# Supplementary Note: Sequential edits to a two-helix minibinder against a bacterial winged helix-turn-helix protein

This site poses a mixed chemical problem. A greasy helical surface, which calls for nonpolar side chains, lies beside strands whose backbone offers hydrogen bonds, and charged residues of both signs sit among them. A binder has to fill the first, satisfy the second and avoid clashing with the charges. The target is a winged helix-turn-helix domain-containing protein from Bacteria, and the binder is a 66-residue minibinder. All structures and outcomes below are computed by a model; nothing here is a laboratory measurement.

Target sequence: MNRPTTEAPVVSPASVASSGQPALPAAAPVLSKLDSALLNILVKDGRASFADIARQLGISRAHARARVQALQASGVIELFGAVINPEKLGQVVSTFLDIQVSPVALEAVAQELADCNEVVSLYIMSDLRSLHVHALTDSVPTFEAFVRRHLFNRPEILSVDCKTLLTRVKNRRGGARL

Starting binder sequence: MPSREERRERLKRELIDRIFSREINRGIRAARRAPNGGDRSAEELIAAAEERFRREREIIELLLRL

Predicted starting complex, target first:
């Protein structure tokens, strides 16, 4: 959430939006039906033009542009990018690391790992002492170097469980919530 | 239905995962004990853990080729 949005479930804003009340207390940062439909188009085709979006939604091209720009500015659209299948590039070591960290060092360790090119994704878990990390390296020696550089030299890292990726079944993050 | 090749690959990955986790944790434990493992310096303990990981890396690379 890019800023404090209403804490209420999204459900309520959709019903309110259908009423068309301009005095709604928060024409709110909540996702409108129009914005949801627009996002569904872009999740399936990130290269859809503003003209295509406008045609599909029955709005003007300028309106479609304004909504996309607003969604980018608010951070609802995080980025536009290609989704790459590493298996087609010869990537050989894809690992998921569950890292236990002393709580006082959690954010510092997370930030250092977030700056690593080897790290594809990184999450601080709700126990406030675990990191879930997906690392992608082009070889075992490269993975070993990553481990030596970042995990061996950090006494605040308490333990690691490492699993290599066997099969990528699905990889369409972000769009499933629409 | 997993093929024979798929079952073999899964077993290789399970072994690789076990080796990775073991050697990473050995290196982590060596770093924590570095202030004094008795007569050894921190540098020596970490170097020993790195050498052990390197040897196991060679096994992992062999397994990946099978």
């Amino acid at each position: 959430m890019n800023r404090p949005t209403t804490e209420a479930p999204v459900v309520s804003p959709a019903s309110v939006a259908s009423s068309g009340q301009p005095a709604l207390p928060a024409a709110a940062p909540v996702l409108s039906k129009l914005d949801s439909a627009l996002l569904n188009i872009l999740v399936k085709d990130g290269r859809a033009s503003f003209a295509d979006i406008a045609r599909q939604l029955g709005i003007s091209r300028a309106h479609a542009r304004a909504r996309v720009q607003a969604l980018q500015a608010s951070g609802v659209i995080e980025l536009f990018g290609a989704v790459i299948n590493p298996e087609k590039l010869g990537q050989v070591v894809s690992t998921f690391l569950d890292i236990q960290v002393s709580p006082v060092a959690l954010e510092a360790v997370a930030q250092e790992l977030a700056d690593c090119n080897e790290v594809v994704s990184l999450y601080i878990m709700s126990d406030l002492r675990s990191l879930h990390v997906h690392a992608l390296t082009d070889s075992v020696p490269t993975f070993e170097a990553f481990v030596r550089r970042h995990l061996f030299n950090r006494p605040e890292i308490l333990s690691v469980d490492c699993k290599t990726l066997l099969t990528r079944v699905k990889n369409r993050r972000g769009g499933a919530r629409l | 239905m997993p093929s024979r090749e798929e079952r073999r690959e899964r077993l290789k990955r399970e072994l690789i995962d076990r080796i990775f986790s073991r050697e990473i944790n050995r290196g982590i434990r060596a770093a924590r004990r570095a202030p004094n493992g008795g007569d050894r310096s921190a540098e020596e303990l970490i170097a020993a853990a790195e050498e052990r990981f390197r040897r196991e890396r060679e096994i992992i690379e062999l397994l990946l080729r099978l």

On the target, V140, F143 and V147 form the greasy helical surface, with E144 and R148 among them; V160, C162 and T164 lie on a strand, and F152 and L166 in loops. In the starting model, binder helix 1 supplies F20, I24 and I28 to the nonpolar surfaces, while D17, S21, N25 and R32 hydrogen-bond to the target's backbone. Binder helix 2 adds F53 and R57, the latter salt-bridged to target E144. Each mutant is compared with the incumbent, the best design so far.

1. The first mutant combines R10K in helix 1 with L64A in the loop near the binder's C-terminus. R10 makes only slight contact with target L166, and L64 with target V140. As far as binding the target goes, R10K + L64A is predicted to be strongly detrimental, and the starting design remains the incumbent. The model no longer places the complex with confidence, so no new contacts can be read. L64A removes nonpolar bulk, but the slight original contacts do not explain so large a loss.

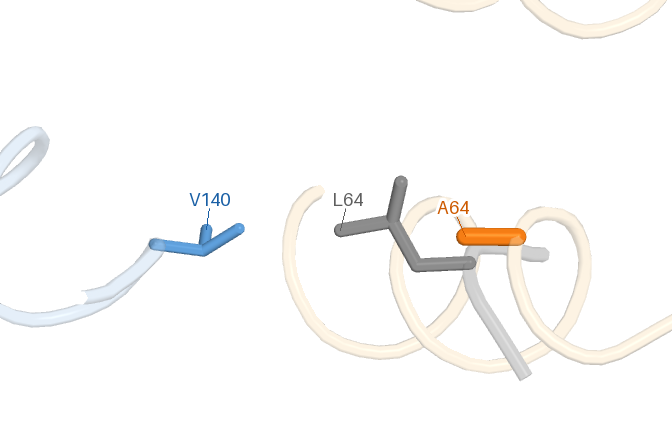
Close-up of L64A near target V140, with the old side chain in gray, the new one in orange and the target's residue in blue. In every panel, a dashed line is a polar contact in that particular model; only those that persist from model to model count as bonds in the text.

2. The next mutant is F20L + R54F + E61K. Helix 1's F20 packs against target V140, F143, C162 and T164; in helix 2, R54 grazes target E144 and E61 lies against target V140 and P141. Introduced into this binder, the trio is predicted to be a severe setback for binding, and none of it is kept. The binding position becomes uncertain, leaving the new side chains without readable contacts. Leucine's smaller, non-aromatic side chain may fill the F20 site less well, but the three edits cannot be separated.

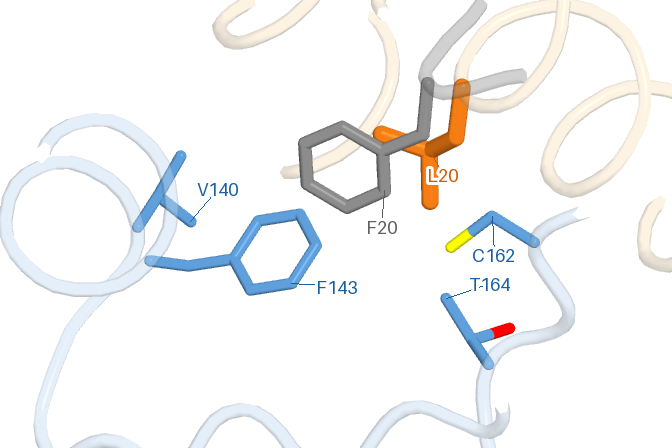
Close-up of F20L with target V140, F143, C162 and T164.

3. R13H + E23F changes two helix 1 residues at the edge of the contact surface. R13 lightly touches target T164, L165 and L166, and E23 lightly touches target F152. The binder with R13H + E23F is predicted to outbind the running best, and both edits are carried forward. H13 now hydrogen-bonds to target T164 and packs on L166, while F23 covers target E144, V147 and F152. Exchanging a charged side chain for an aromatic one plausibly suits the greasy V147 and F152, though the pair is tested only together.

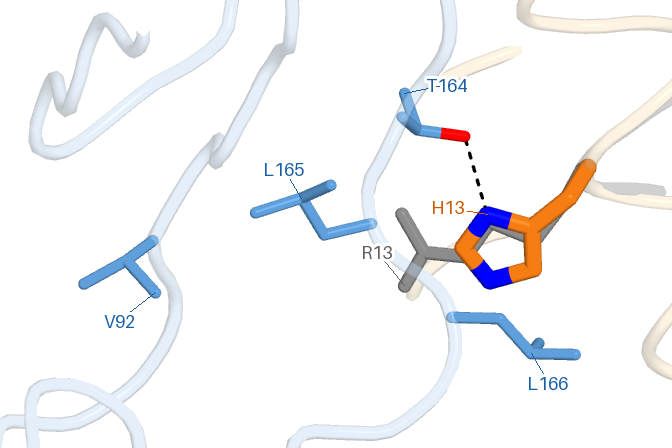
Close-up of R13H with target V92, T164, L165 and L166.

4. D17E + F53I alters one residue in each helix. D17 packs on target K163 and hydrogen-bonds to both the side chain and backbone of target T164; F53 packs on target V140 and E144. Once this mutant is considered, binding is expected to decrease greatly relative to the running best, so the incumbent stands. The model loses a confident placement. Glutamate keeps the charge of aspartate but is longer, which may disturb the T164 contacts; the loss of an aromatic ring at 53 is an equally open explanation.

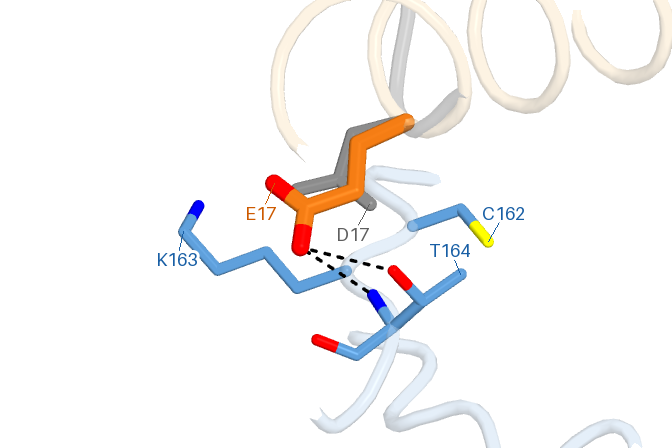
Close-up of D17E with target C162, K163 and T164.

5. I16S + F20M + F23V trims three helix 1 side chains. I16 only brushes target T164, F20 spans target V93, T95, V140, F143, C162 and T164, and F23 covers E144, V147 and F152. As far as binding the target goes, this combination is predicted to be strongly detrimental, and it is dropped. S16 has no lasting contact, M20 keeps only F143 and C162, and V23 just reaches F152. The likely cause is lost nonpolar and aromatic surface, shared among the edits in unknown proportion.

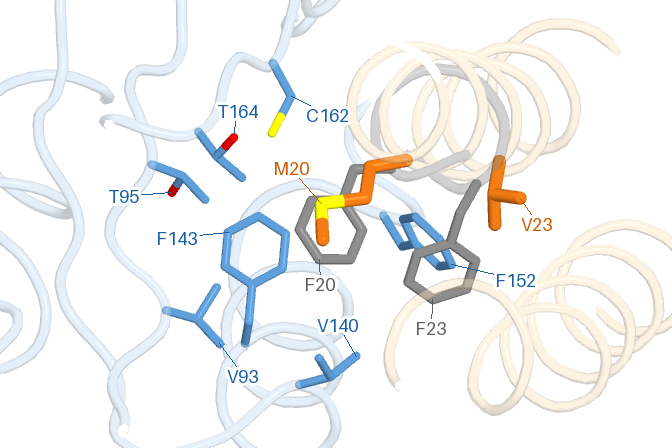
Close-up of F20M and F23V with target V93, T95, V140, F143, F152, C162 and T164.

6. E9R + D17S + I28L returns to helix 1. E9 scarcely meets target L166, D17 holds target K163 and T164, and I28 packs on target I157, L158, S159 and V160. Introduced into this binder, the trio is predicted to be a neutral change for binding, and the incumbent is unchanged. R9 gains hydrogen bonds to the backbone of L166 and to T167, S17 preserves the contacts of D17, and L28 retains I157 and S159 but not L158 or V160. The gains and losses may offset one another.

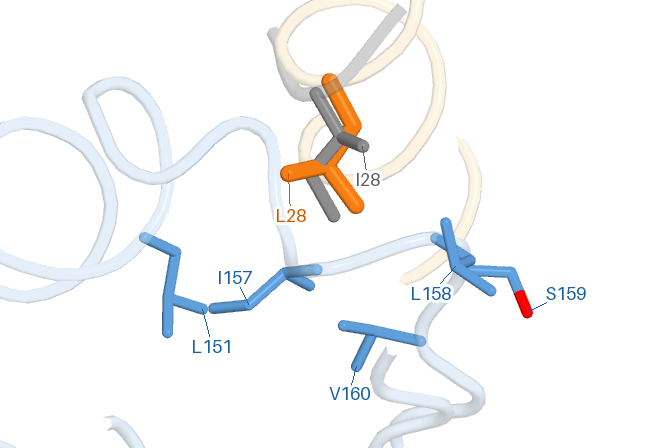
Close-up of I28L with target L151, I157, L158, S159 and V160.

7. S21T + I46V + E50A begins with a helix 1 hydrogen bond from S21 to the backbone of target C162. In helix 2, I46 packs on target F152 and N153, and E50 forms a salt bridge with target R148. The mutant is predicted to match the running best, and its edits are not adopted. T21 keeps the C162 bond, as its hydroxyl group would allow; V46 retains F152 alone, and A50 gives up the salt bridge. In this combination, losing that charge pairing carries no visible net cost.

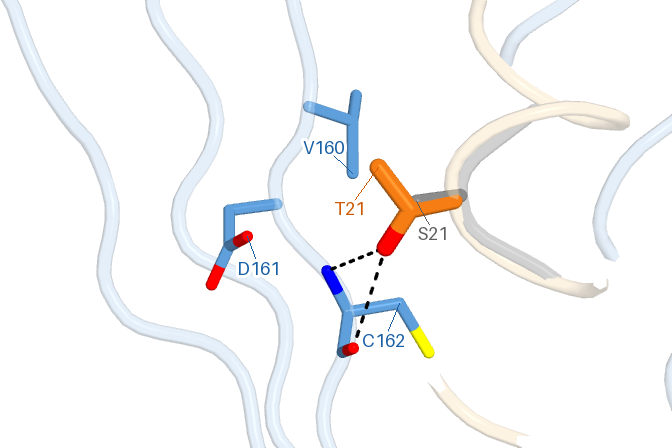
Close-up of S21T with target V160, D161 and C162.

8. N25S + F53Y tests a polar residue in helix 1 and an aromatic one in helix 2. N25 hydrogen-bonds to the backbone of target V160; F53 packs on target V140 and E144. Once this mutant is considered, binding is expected to stay level with the running best, which remains in place. S25 loses its target contact, whereas Y53 hydrogen-bonds to E144 and still packs on it. The added polar contact may compensate for the lost one, since tyrosine brings a hydroxyl group while remaining aromatic.

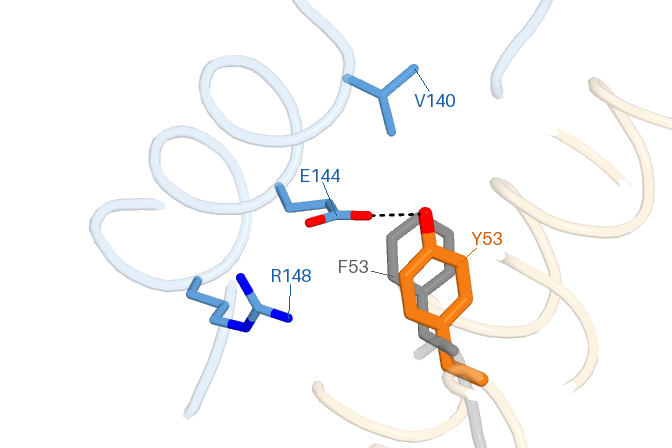
Close-up of F53Y with target V140, E144 and R148.

9. F20T + S21K + I28E makes three helix 1 positions more polar or charged. F20 packs across V93, T95, V140, F143, C162 and T164 of the target, S21 bonds to the C162 backbone, and I28 packs on I157, L158, S159 and V160. As far as binding the target goes, the trio is predicted to be strongly detrimental, and the incumbent holds. No reliable placement emerges. Polar and charged groups are poor matches for nonpolar surroundings, a likely reason that cannot be assigned to one edit.

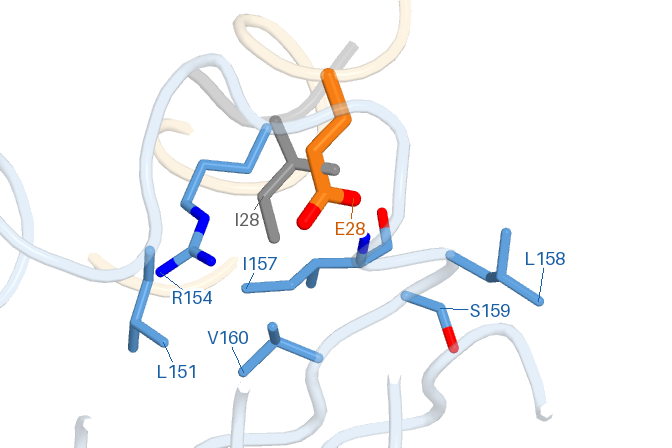
Close-up of I28E with target L151, R154, I157, L158, S159 and V160.

10. H13Y + I28M changes two helix 1 contacts. H13 hydrogen-bonds to target T164 and packs on L166; I28 packs on target I157, L158, S159 and V160. Introduced into this binder, the pair is predicted to be a plain setback for binding, and neither edit is retained. Y13 packs on T164 and L166 without the hydrogen bond, while M28 keeps all four partners. Elsewhere, F20 loses T164 and R32 loses its bond to the I157 backbone. Fewer polar contacts may contribute, but the edits remain unseparated.

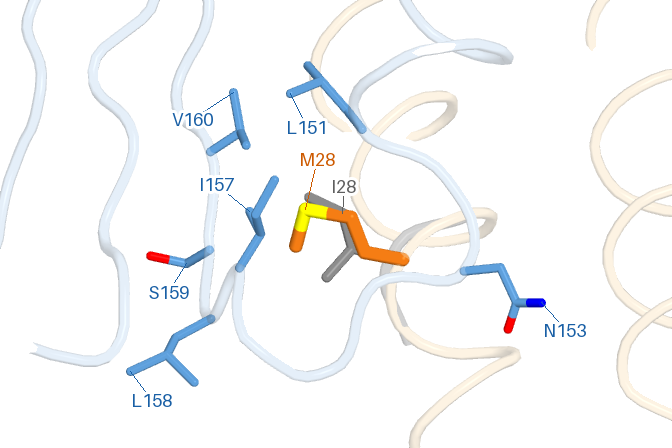
Close-up of I28M with target L151, N153, I157, L158, S159 and V160.

11. E9R + L62R places arginine in both helices. E9 has only marginal contact with target L166, and L62 has no lasting target contact. The binder with both edits is predicted to match the running best, so the incumbent does not change. R9 now packs on L166 and hydrogen-bonds to its backbone, while R62 remains without a target partner. The added R9 contacts do not translate into a predicted gain here, and the contacts do not explain why.

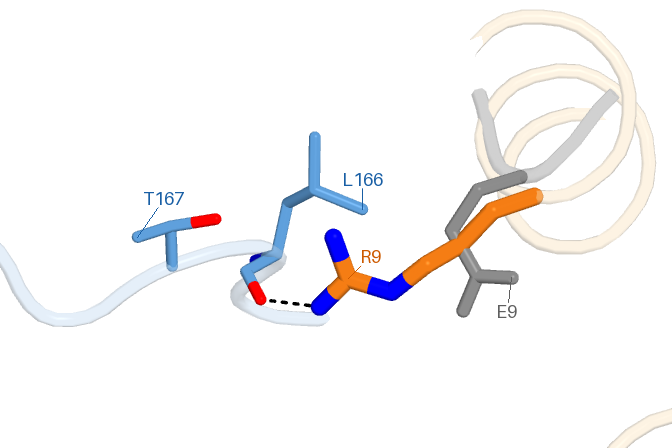
Close-up of E9R with target L166 and T167.

12. I28Y + R57L + E61M affects both helices. I28 packs on target I157, L158, S159 and V160; R57 packs on V140 and P141 and salt-bridges E144; E61 packs on V140. Once this mutant is considered, binding is expected to decrease greatly relative to the running best, and all three edits are discarded. Y28 meets P155, I157 and L158, L57 only skims V140 and E144, and M61 keeps V140. Tyrosine's bulk may fit poorly, and the E144 salt bridge is gone, but no single cause is isolated.

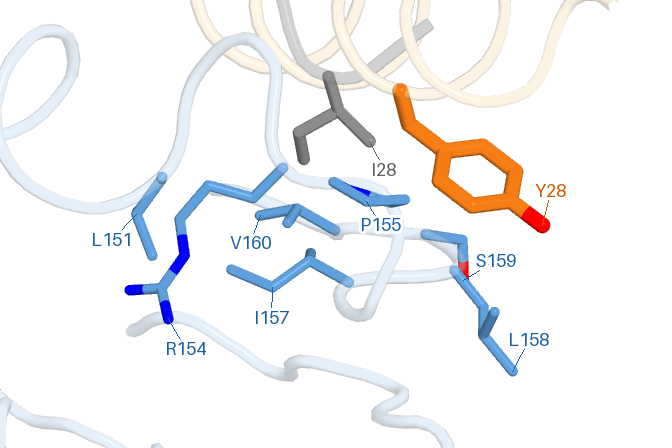
Close-up of I28Y with target L151, R154, P155, I157, L158, S159 and V160.

13. E9R + D17S + R57H combines two helix 1 edits with one in helix 2. E9 barely reaches target L166, D17 contacts K163 and T164, and R57 packs on V140 and P141 while salt-bridging E144. As far as binding the target goes, the trio is predicted to be beneficial, and all three edits enter the incumbent. R9 packs on L166 and bonds to its backbone, S17 keeps the K163 and T164 contacts, and H57 retains only V140. R54 now packs on E144. The gain cannot be credited to one edit, and these contacts do not fully explain it.

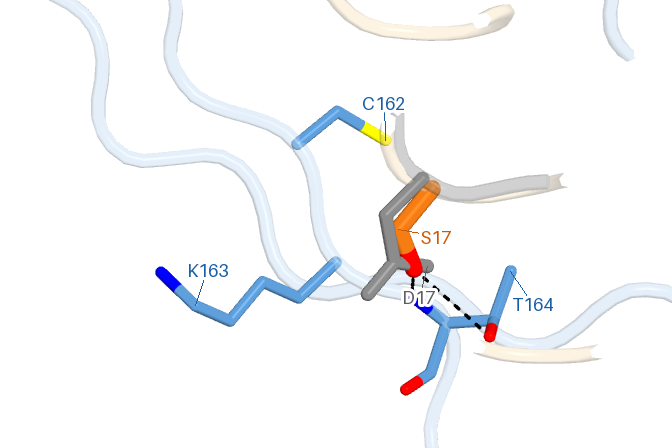
Close-up of D17S with target C162, K163 and T164.

14. F23I + I46V trims a residue in each helix. F23 packs on target E144, V147 and F152, and I46 packs on target F152. Introduced into this binder, the pair is predicted to be a severe setback for binding, so both original residues stay. I23 and V46 make only faint contacts, with F152 and N153 respectively, and F53 loses V140. Loss of the aromatic ring at 23 is a plausible cause, though I46V may also contribute.

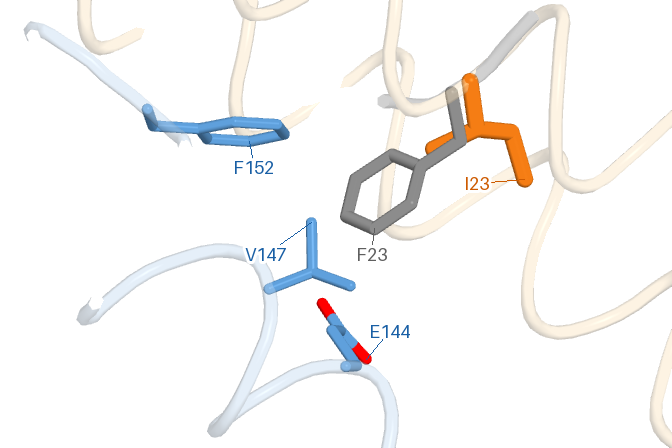
Close-up of F23I with target E144, V147 and F152.

15. S17P + R54V changes a polar contact in helix 1 and a charged one in helix 2. S17 packs on target K163 and hydrogen-bonds to the side chain and backbone of T164; R54 packs on and salt-bridges target E144. The mutant is predicted to underperform the running best by a wide margin, and the incumbent survives. The complex has no confident placement. Proline lacks serine's hydroxyl and valine lacks arginine's charge, so either edit could remove favorable polar contacts.

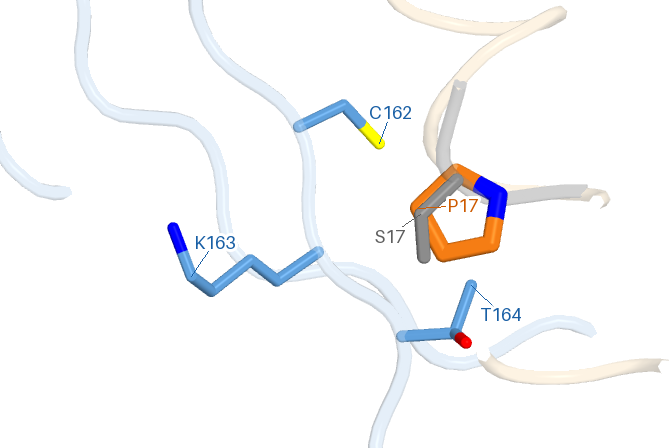
Close-up of S17P with target C162, K163 and T164.

16. S21T + I28L modifies two helix 1 positions. S21 hydrogen-bonds to the backbone of target C162, and I28 packs on target I157, S159 and V160. Once this mutant is considered, binding is expected to increase relative to the running best, and both edits are carried forward. T21 preserves the C162 bond; L28 packs on F152, I157 and S159, exchanging V160 for F152. Leucine keeps the site nonpolar, but the modest contact shift does not fully explain the gain.

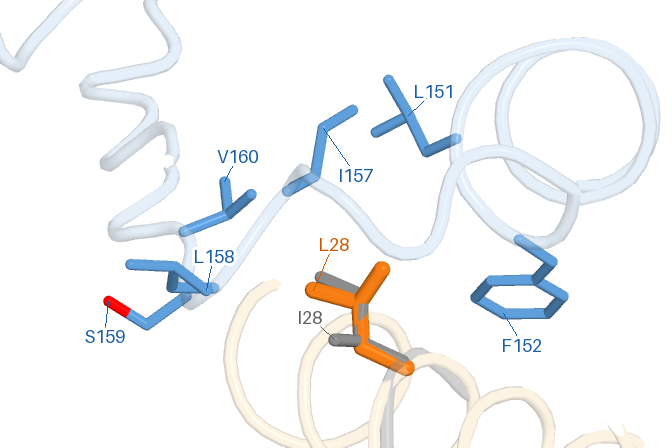
Close-up of I28L with target L151, F152, I157, L158, S159 and V160.

The overall best is this last mutant, carrying E9R, R13H, D17S, S21T, E23F, I28L and R57H. Its binding is predicted to be far better than that of the starting design.

Final binder sequence: MPSREERRRRLKHELISRIFTRFINRGLRAARRAPNGGDRSAEELIAAAEERFRREHEIIELLLRL

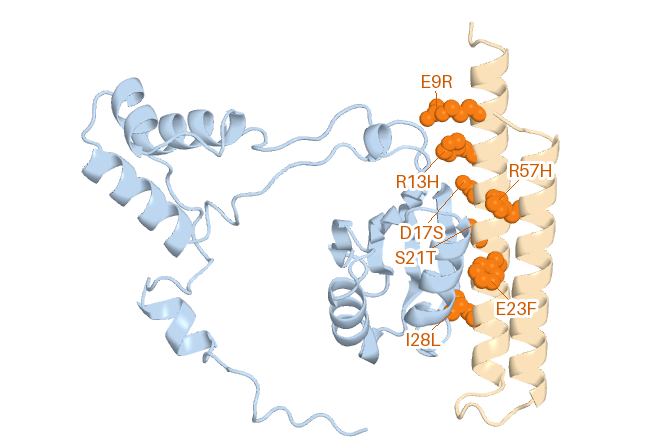
The whole final complex, with the target in pale blue, the binder in pale orange and the side chains that differ from the start as orange spheres.

What this target wants, as far as the predictions favor, is a nonpolar helix 1 core flanked by well-matched polar contacts. Binder F20 carries the center, against target V140 and F143; every mutant replacing it fares far worse, always alongside other edits. F23 suits target V147 and F152, and the smaller V and I both appear in strongly disfavored mutants. Position 28 favors a medium nonpolar side chain: L appears in one neutral and one improved mutant, whereas M, Y and E accompany losses.

At 17, a short polar residue that reaches target T164 is favored; S does so without D's charge, while E and P appear in failed combinations. At 21, a small hydroxyl side chain maintains the C162 backbone bond, and K is best avoided. H13 is favored over Y in the combinations tried, and R9 is compatible with target L166. In helix 2, an aromatic residue at 53 and R54 near target E144 are prudent choices, though their individual effects remain unproven. Not every polar contact is indispensable: mutants losing the N25 hydrogen bond or the E50 salt bridge stay level. The safest course is to preserve the aromatic core and avoid placing charge within it.